# An antibody Fv against a phage head-tail adapter protein

The binder covered a surface of the phage head-tail adapter protein formed by the N-terminal segment, a lysine-rich helical stretch and neighbouring strands, where charged side chains surrounded a hydrophobic patch. All structures and binding outcomes were predicted by computation, and none was measured.

Target: MAGINRTKISEKLYKQLDKKGLLKEIKILRIGKNAYKEKLNDLYVCTVKGFYYRKETRINISATESATLNSNYSERVLIIYDEESKKIKQDDYFTLAETKYKIIDTGNAENIIYDMQLDRS

Starting Fv: VH: QVQLLQGGAGLLKPSETLSLTCAVYGGSVSDDDWSWIRQPPGKGLEWIGEIEDSGITNYNPSLESRISISVDTSKNQVFLRVRFVTAADTAVYFCSGEDEESILAISEGIWGQGTMVTVSS VL: DIVMTQSPLSLPVTPGEPASISCRSSQSVRLFSELSALVWYLQKPGQAPHLLIYLEFFRASGVPGRFSGSGSGTDFTLKISRVEVEDVGVYYCMQELYLPPTFGQGTKLEIK

Predicted starting complex, target first:
Amino acid sequence: MAGINRTKISEKLYKQLDKKGLLKEIKILRIGKNAYKEKLNDLYVCTVKGFYYRKETRINISATESATLNSNYSERVLIIYDEESKKIKQDDYFTLAETKYKIIDTGNAENIIYDMQLDRS
Amino acid sequence: QVQLLQGGAGLLKPSETLSLTCAVYGGSVSDDDWSWIRQPPGKGLEWIGEIEDSGITNYNPSLESRISISVDTSKNQVFLRVRFVTAADTAVYFCSGEDEESILAISEGIWGQGTMVTVSS
Amino acid sequence: DIVMTQSPLSLPVTPGEPASISCRSSQSVRLFSELSALVWYLQKPGQAPHLLIYLEFFRASGVPGRFSGSGSGTDFTLKISRVEVEDVGVYYCMQELYLPPTFGQGTKLEIK
């Protein structure tokens, strides 16, 4: 009978990334707001290990469509789902290699792994 | 670099048991998952099964009543047995292991040379 | 079992020209939100298959940059930007999300 092998694949993937030293420590922060929606100091959310990667995307870009992104890739990070990482929400952010990234979509894969979409800030 | 060298009997009569070996060089049979795949002459590929580093086996449901996969750590070898063979089992049989060189090495990337097995009619 | 359907089954090309091979799965093989458990192999004449692409678009070690993979959860494409004579062989897609892993029928790439 065919079954979903996602857990096994995810565990093998994470083990390989860890073995090769490719998981980077990522400190996740959140913009705090009070009941009046005033911006407060950044809140610490969690520290996780993640693997940054870029996936080439097919984007129709035209010079007459100046609002269209001129990028052929999506920036992403893989983070294992656990008690720490489940605290992460859309619009949380982190800095990796001196670049600030905002999480646009957590990309939760059935509570096994996050494949998060990033945007540079 | 891990290398796989195959051995075993190439010509069988119907109802006999096919026994194939896959010797692992440049690595330990205990460190990875190992798979068997076959290819009937002039046809496509069929996954037979795997044995995980833990010793857990996963078999193609279409074959699982007739096959076993095991390892011998003292000889650093992987084995395939197929009972009650018929002409339909005529194929080139490959052993394979995970691609250790690629960044996300969860797919079969190291292959033996193949062993042609013919079951007389 | 998940049926993997390749097209074309035969692909004659002139060296230096691009080539494109399609693979369709009978159901989604999406592993994560943007990654599928979809693999591409090349089997050169007289050889075992060798890994080209895994997780839909990651190139295996040593695979030239002229090879690229793309797709959705069910529709996948392998592209060769400029075919070389050494690219001759049979290309297979494979899904590895569901037991058993299953292969496409193969696409034979030939120099014409």
């Amino acid at each position: 009978m065919a079954g979903i092998n996602r857990t096994k694949i995810s565990e093998k993937l994470y083990k390989q990334l860890d073995k090769k030293g490719l998981l980077k420590e990522i400190k996740i922060l959140r913009i705090g707001k009070n009941a009046y929606k005033e911006k407060l100091n950044d809140l610490y959310v969690c520290t996780v290990k993640g693997f940054y990667y870029r996936k080439e995307t097919r984007i129709n870009i035209s010079a007459t469509e100046s609002a269209t992104l001129n990028s052929n890739y999506s920036e992403r990070v893989l983070i294992i789902y656990d008690e720490e990482s489940k605290k992460i929400k859309q619009d949380d952010y982190f800095t990796l290699a001196e670049t600030k990234y905002k999480i646009i979509d957590t990309g939760n894969a059935e509570n096994i792994i996050y494949d998060m979409q990033l945007d540079r800030s | 670099q891990v290398q796989l060298l195959q051995g075993g009997a190439g010509l069988l009569k119907p109802s006999e048991t096919l026994s194939l070996t896959c010797a692992v060089y440049g690595g330990s049979v205990s460190d990875d998952d190992w798979s068997w795949i076959r290819q009937p002459p002039g046809k496509g590929l069929e996954w037979i099964g795997e044995i995980e580093d833990s010793g857990i086996t996963n078999y193609n449901p279409s074959l699982e009543s007739r096959i076993s996969i095991s390892v011998d750590t003292s000889k650093n070898q992987v084995f395939l047995r197929v009972r009650f063979v018929t002409a339909a089992d005529t194929a080139v049989y490959f052993c394979s292991g995970e691609d250790e060189e690629s960044i996300l090495a969860i797919s079969e990337g190291i292959w033996g040379q193949g062993t042609m097995v013919t079951v007389s009619s | 079992d998940i049926v993997m359907t390749q097209s074309p089954l035969s692909l004659p090309v002139t060296p230096g020209e691009p080539a494109s091979i399609s693979c369709r799965s009978s159901q989604s093989v999406r592993l994560f939100s943007e990654l599928s458990a979809l693999v591409w192999y090349l089997q050169k004449p007289g050889q075992a298959p060798h890994l080209l692409i895994y997780l839909e678009f990651f190139r295996a070690s040593g695979v030239p940059g002229r090879f690229s993979g793309s797709g959705s959860g069910t529709d996948f494409t392998l592209k060769i930007s400029r075919v070389e004579v050494e690219d001759v062989g049979v290309y297979y897609c494979m899904q590895e999300l569901y037991l058993p892993p299953t292969f496409g029928q193969g696409t034979k790439l030939e120099i014409k």

Numbering is sequential along each chain. Binder residues carry VH or VL, and those without a prefix belong to the target. Each mutant was made from the running best, initially the starting Fv, and its mutations were carried forward only where stated.

## The VH CDR3 loop and the charged rim

VH S102->I and VH L104->F replaced a serine with a backbone hydrogen bond to K20 and a leucine resting against L13, L17 and F51. Under these mutations, the predicted interface became neither stronger nor weaker. The isoleucine only grazed Q16 and K20, and the phenylalanine found no stable partner. New packing elsewhere, including VL L55 against L13, may have compensated.

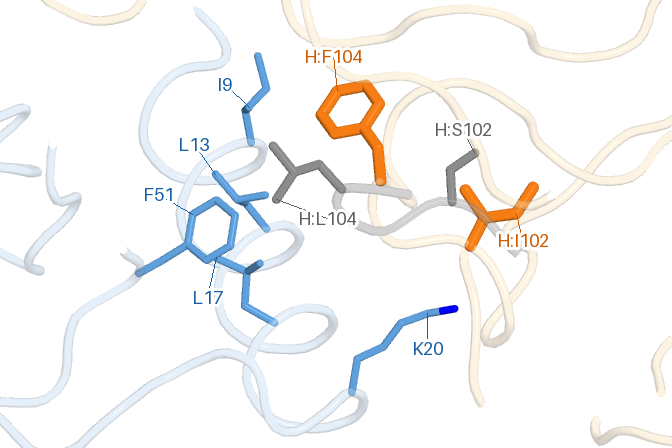
VH L104->F and VH S102->I, with old side chains gray, new ones orange, and target I9, L13, L17, K20 and F51 blue. These views use one predicted model apiece and draw its polar contacts as dashes; the text follows the consensus of the predictions, so the two can differ.

VH I103->Y and VL E34->A were examined next. The isoleucine had touched L22 and F51, while the glutamate had formed a salt bridge with K55, leaned on R76 and made backbone hydrogen bonds to K55 and D115. Predicted binding was enhanced, and this mutant became the running best. The tyrosine retained L22, and the alanine kept everything but the salt bridge. These contacts did not explain the gain, although alanine may have avoided the cost of partly burying a charge.

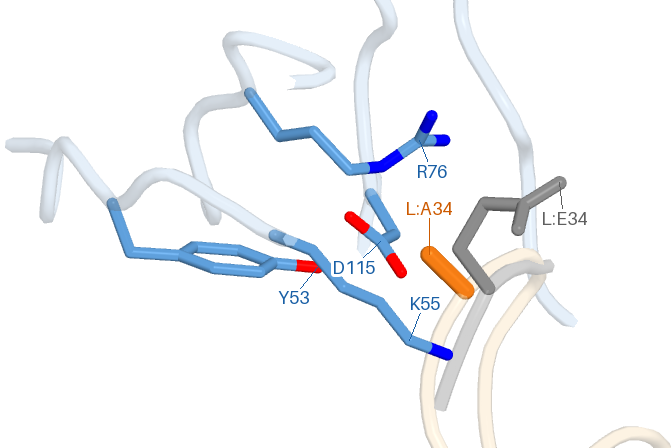
VL E34->A with target Y53, K55, R76 and D115.

The pair VH E52->Q and VL E56->P, at glutamates salt-bridged to K8 and K55 respectively, worsened modelled binding greatly. The glutamine merely brushed K8, the proline made no lasting contact, and VL L97 lost its backbone bond to N5. Lost charge pairing or a proline-constrained loop could have been responsible.

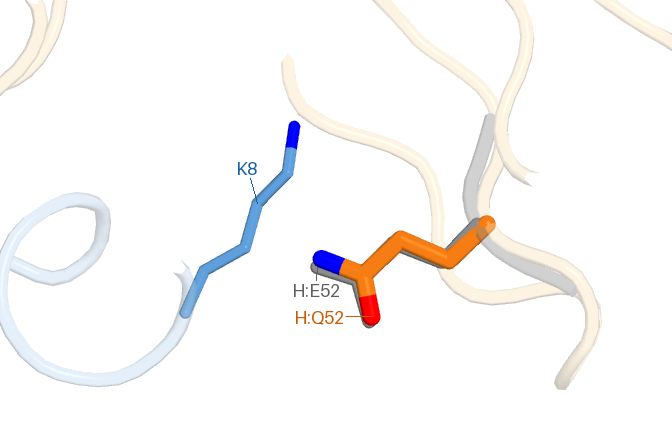
VH E52->Q with target K8, the old binder overlaid on the new pose.

## The VL loops and the strand face

VL F32->Y and VL L35->K altered a ring nestled among S10, L13, L78, I113 and D115, and a leucine lying against Y53. With these mutations, the computed interface became weaker. The tyrosine and lysine kept most of the packing and added hydrogen bonds to S10 and Y53 respectively, but VL S33 lost its backbone bond to D115. The new bonds perhaps failed to repay the cost of stripping water from polar groups.

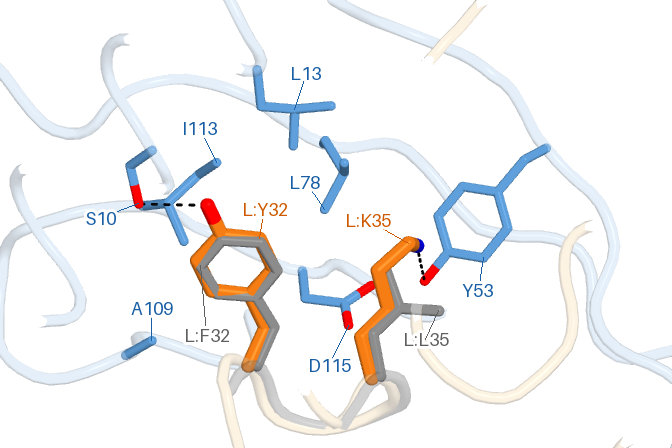
VL F32->Y and VL L35->K with target S10, L13, Y53, L78, I113 and D115.

Another mutant combined VL A34->E, at the alanine beside K55, R76 and D115, with VL L97->E, at a leucine that touched I4 and paired backbones with N5. Predicted binding was sharply diminished. VL E34 kept the backbone bonds without recovering its K55 salt bridge, while VL E97 traded I4 packing for a salt bridge to R6. The VL S33 backbone bond was again lost. Nearby positive charge was apparently insufficient to make both glutamates worthwhile.

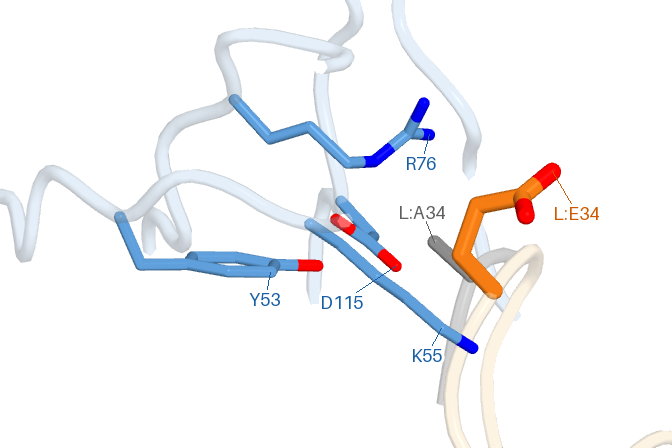
VL A34->E with target Y53, K55, R76 and D115.

VL F32->D and VL F57->L, which removed one ring from the patch around L13 and I113 and another from R54 and K55, worsened predicted binding. The aspartate exchanged all its packing for a salt bridge with R6, and the leucine reached only K55. Uncovering the hydrophobic patch was the likely cost, since a small charged group cannot stand in for an aromatic ring.

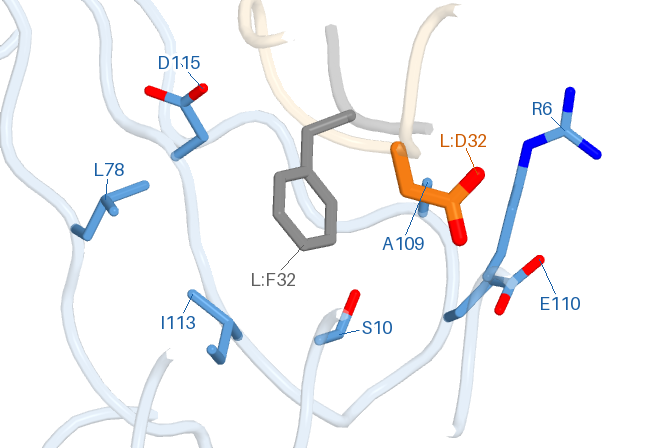
VL F32->D with target R6, S10, L78, I113 and D115.

VH Y103->D and VL F57->T replaced a tyrosine touching L22 and the ring lying along R54 and K55. Under this pair, the modelled interface stayed about as strong. The aspartate still met L22, the threonine scarcely reached K55, and VL L97 lost its bond to N5. Neither ring appeared essential in this background.

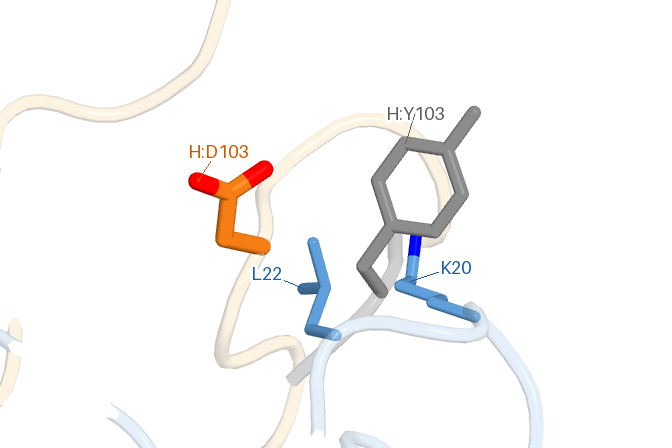
VH Y103->D with target K20 and L22.

VL S33->K and VL E96->Y were then examined. The serine had hydrogen-bonded to R76 and D115, whereas the glutamate had only skimmed N5 and I9. Computed binding was enhanced, and both mutations entered the running best. The lysine kept a backbone bond to D115, lay against it and formed a salt bridge with D105. The tyrosine covered I9 and made a backbone bond to N5. In VH CDR3, VH A105 gained L13 and Q16 as VH L104 left L13 and L17. Both the new charge pair and the nonpolar cover for I9 plausibly helped.

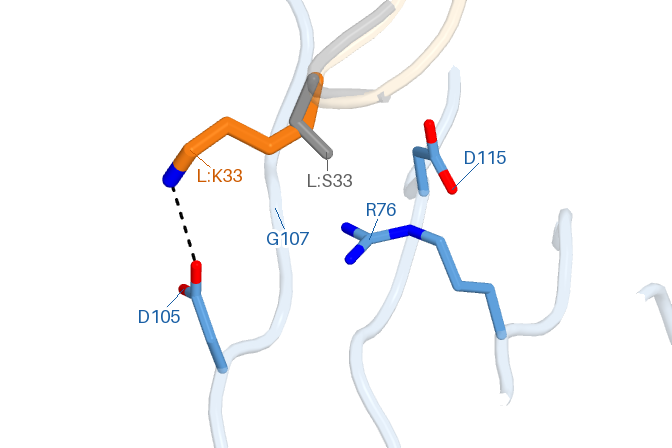
VL S33->K with target R76, D105, G107 and D115.

VH D53->W, VL K33->N and VL A34->D changed an aspartate by then without stable contacts, the lysine paired with D105, and the alanine beside R76. The combination worsened predicted binding markedly. The tryptophan found no partner, and the asparagine touched G107 but gave up D105 and D115. VL D34 formed salt bridges with K55 and R76, while VH E50 lost its own with K8. The losses, perhaps with a penalty for burying aspartate, seemingly outweighed the new pairs.

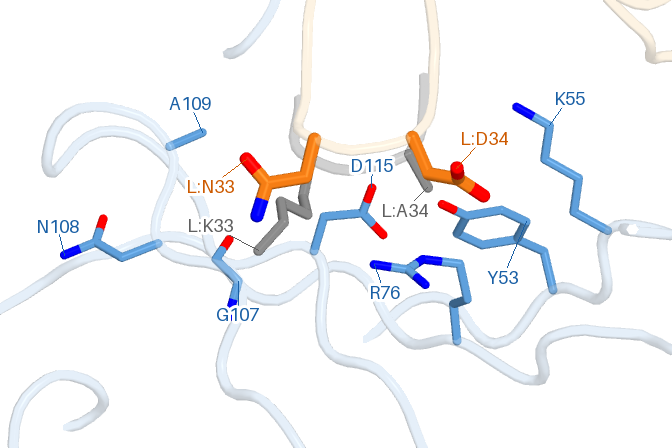
VL A34->D and VL K33->N with target K55, R76, G107 and D115.

## The target's N-terminal segment

VH E52->Y, VH L104->H and VL L97->T affected, respectively, a salt bridge to K8, a backbone bond to Q16, and a leucine that bonded to N5 and rested on R6. Under these mutations, the predicted interface became weaker. The tyrosine still touched K8 and the histidine kept its bond, while the threonine held N5 but packed against I4 instead of R6. VH E98 and VH A105 lost hydrogen bonds to Q16, which may have contributed along with the lost R6 packing.

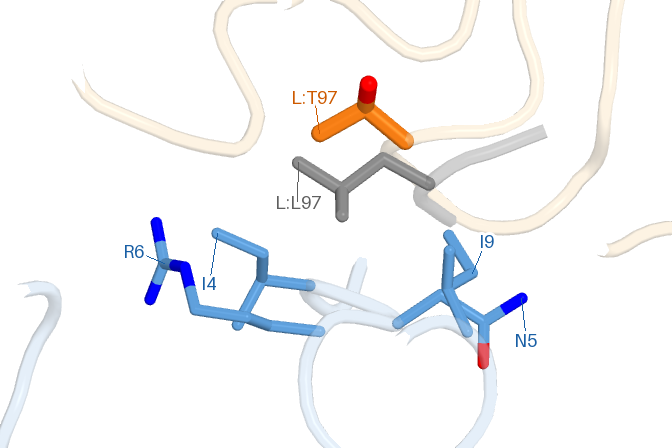
VL L97->T with target I4, N5, R6 and I9.

Next examined were VH N58->Q, at the fringe of K8, VL F58->Y, against Y53, and VL L97->Q, at N5 and R6. Modelled binding was greatly diminished. The first two positions kept their contacts, but VL Q97 lost the N5 bonds and only grazed the segment. The salt bridge from VL K33 to D105 also disappeared. A loosened hold on the N-terminal backbone was one plausible cause.

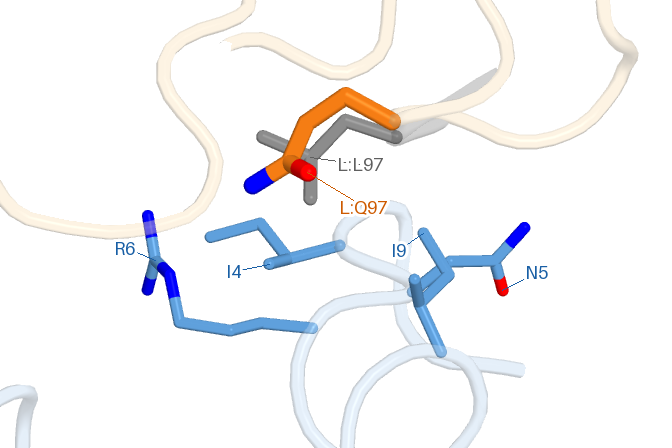
VL L97->Q with target I4, N5, R6 and I9.

VH D53->G and VL L31->A, which trimmed an unengaged aspartate and a leucine lying against R6 and I9, left predicted binding about the same. The glycine remained unengaged, and the alanine lost the packing but preserved a backbone bond to R6. That bond may have mattered more than the side chain, or new contact between VH Y103 and L13 may have compensated.

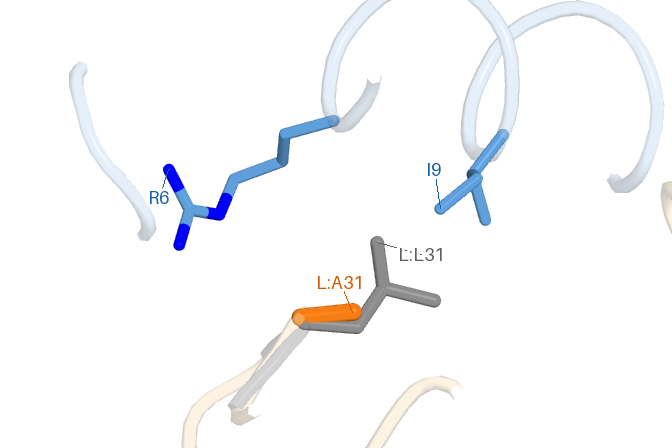
VL L31->A with target R6 and I9.

VH D53->N, VL E56->Y and VL L97->K replaced the same free aspartate, the glutamate paired with K55, and the leucine at N5 and R6. With these mutations, the computed interface became much weaker. The asparagine made no stable contact, and the tyrosine met K55 through packing and a hydrogen bond. The lysine's backbone paired with I4 instead of N5, and its charge lay near R6. Repulsion and the lost salt bridge probably both contributed.

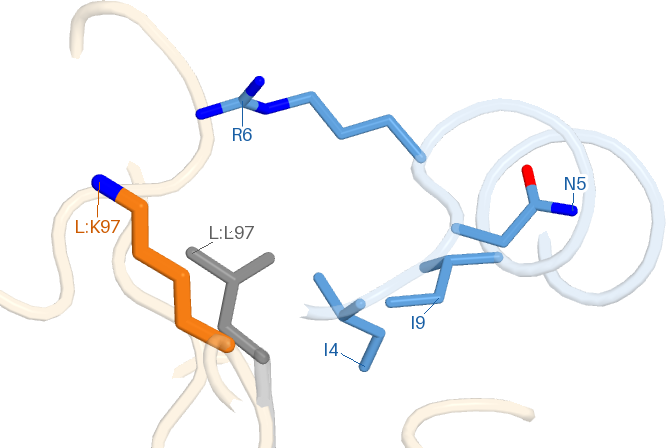
VL L97->K with target I4, N5, R6 and I9.

## The edges of the site

VL K33->N and VL F57->K were examined together, at the lysine engaging D105 and D115 and the ring along R54 and K55. Predicted binding was severely diminished. The asparagine touched G107 and retained D115 but lost D105, while VL K57 exchanged packing for a hydrogen bond to the R54 backbone. Because threonine had been tolerated in place of the ring, the missing salt bridge or added positive charge beside basic residues seemed likelier causes than ring loss.

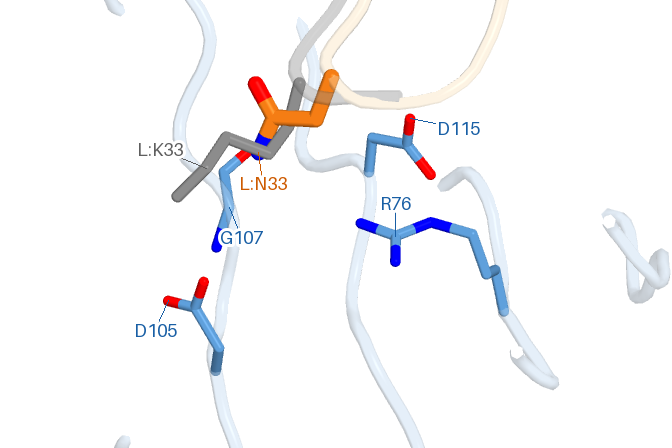
VL K33->N with target R76, D105, G107 and D115.

VH E52->I and VH Y103->H, at the glutamate paired with K8 and the tyrosine now touching L17, K20 and L22, left modelled binding essentially unchanged. The isoleucine did not engage the target, and the histidine lay against L17, L22 and F51. VH E50 also lost K8, suggesting that salt bridges to this lysine were dispensable, unless the histidine offset their loss.

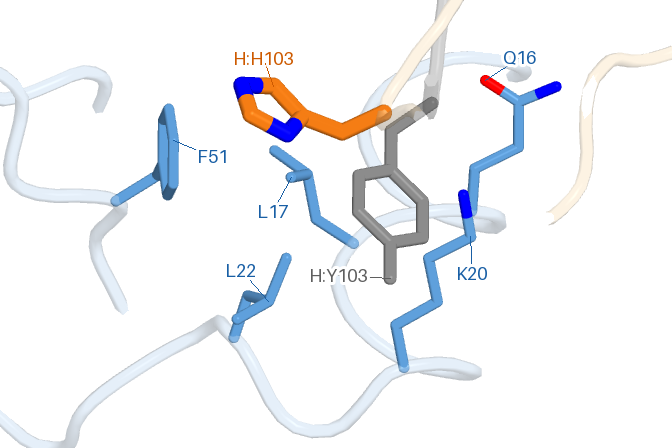
VH Y103->H with target Q16, L17, K20, L22 and F51.

VH S102->E, VL R30->Q and VL Y98->T changed a serine by then lacking stable contacts, an arginine with a backbone bond to R6, and a tyrosine skimming G3, I4 and N5. Under these mutations, the predicted interface became stronger, and all three were kept. The glutamate brushed Q16 and K20, the glutamine retained the R6 bond, and the threonine grazed A2, G3 and I4. VH Y103 gained L13, while VH E50 lost its salt bridge to K8 and VH E98 its bond to Q16. The contacts offered no clear explanation, but a more negative binder may have suited this basic surface.

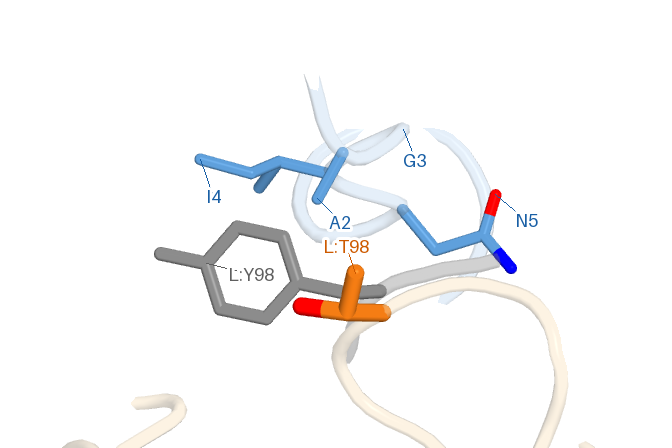
VL Y98->T with target A2, G3, I4 and N5.

## The whole interface

That mutant was the best overall, with a confidently modelled interface and far better predicted binding than the starting Fv. It carried VH S102->E and VH I103->Y, together with VL R30->Q, VL S33->K, VL E34->A, VL E96->Y and VL Y98->T.

Final Fv: VH: QVQLLQGGAGLLKPSETLSLTCAVYGGSVSDDDWSWIRQPPGKGLEWIGEIEDSGITNYNPSLESRISISVDTSKNQVFLRVRFVTAADTAVYFCSGEDEEEYLAISEGIWGQGTMVTVSS VL: DIVMTQSPLSLPVTPGEPASISCRSSQSVQLFKALSALVWYLQKPGQAPHLLIYLEFFRASGVPGRFSGSGSGTDFTLKISRVEVEDVGVYYCMQYLTLPPTFGQGTKLEIK

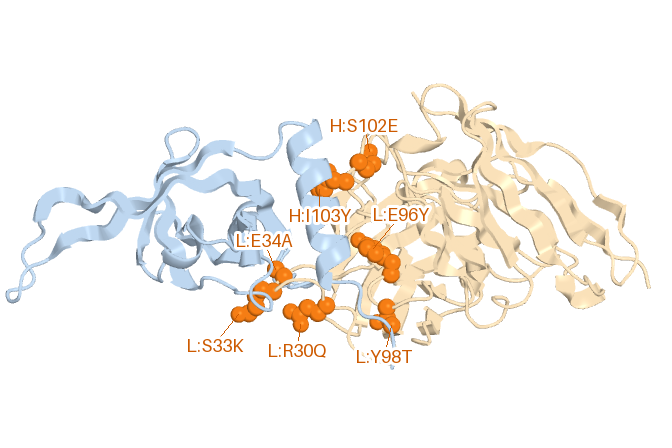
The final complex, with the target pale blue, the binder pale orange and side chains differing from the start as orange spheres.

Because mutations always came in groups, preferences at single positions remained inferences. On the strand face, the predictions favored a nonpolar ring at VL 32 over L13 and I113, a lysine at VL 33 reaching D105, and a small neutral residue at VL 34 making backbone bonds. They also favored a hydrophobic side chain at VL 35 against Y53 and an acid at VL 56 for K55. Near the N-terminus, they favored tyrosine at VL 96 over I9 and leucine at VL 97, its backbone paired with N5. Along the helix, VH D33 and VH E98 paired with K12 and VH A105 supplied packing, although these were never varied, while VH 103 accepted several side chains.

The predictions disfavored polar groups at VL 32, acids at VL 34, loss of charge at VL 33 or VL 56, every tested replacement of VL L97, and added lysines near R6 or K55. Overall, they favored a binder that covered the hydrophobic patch, preserved its backbone hydrogen bonds and added salt bridges only where neither was sacrificed.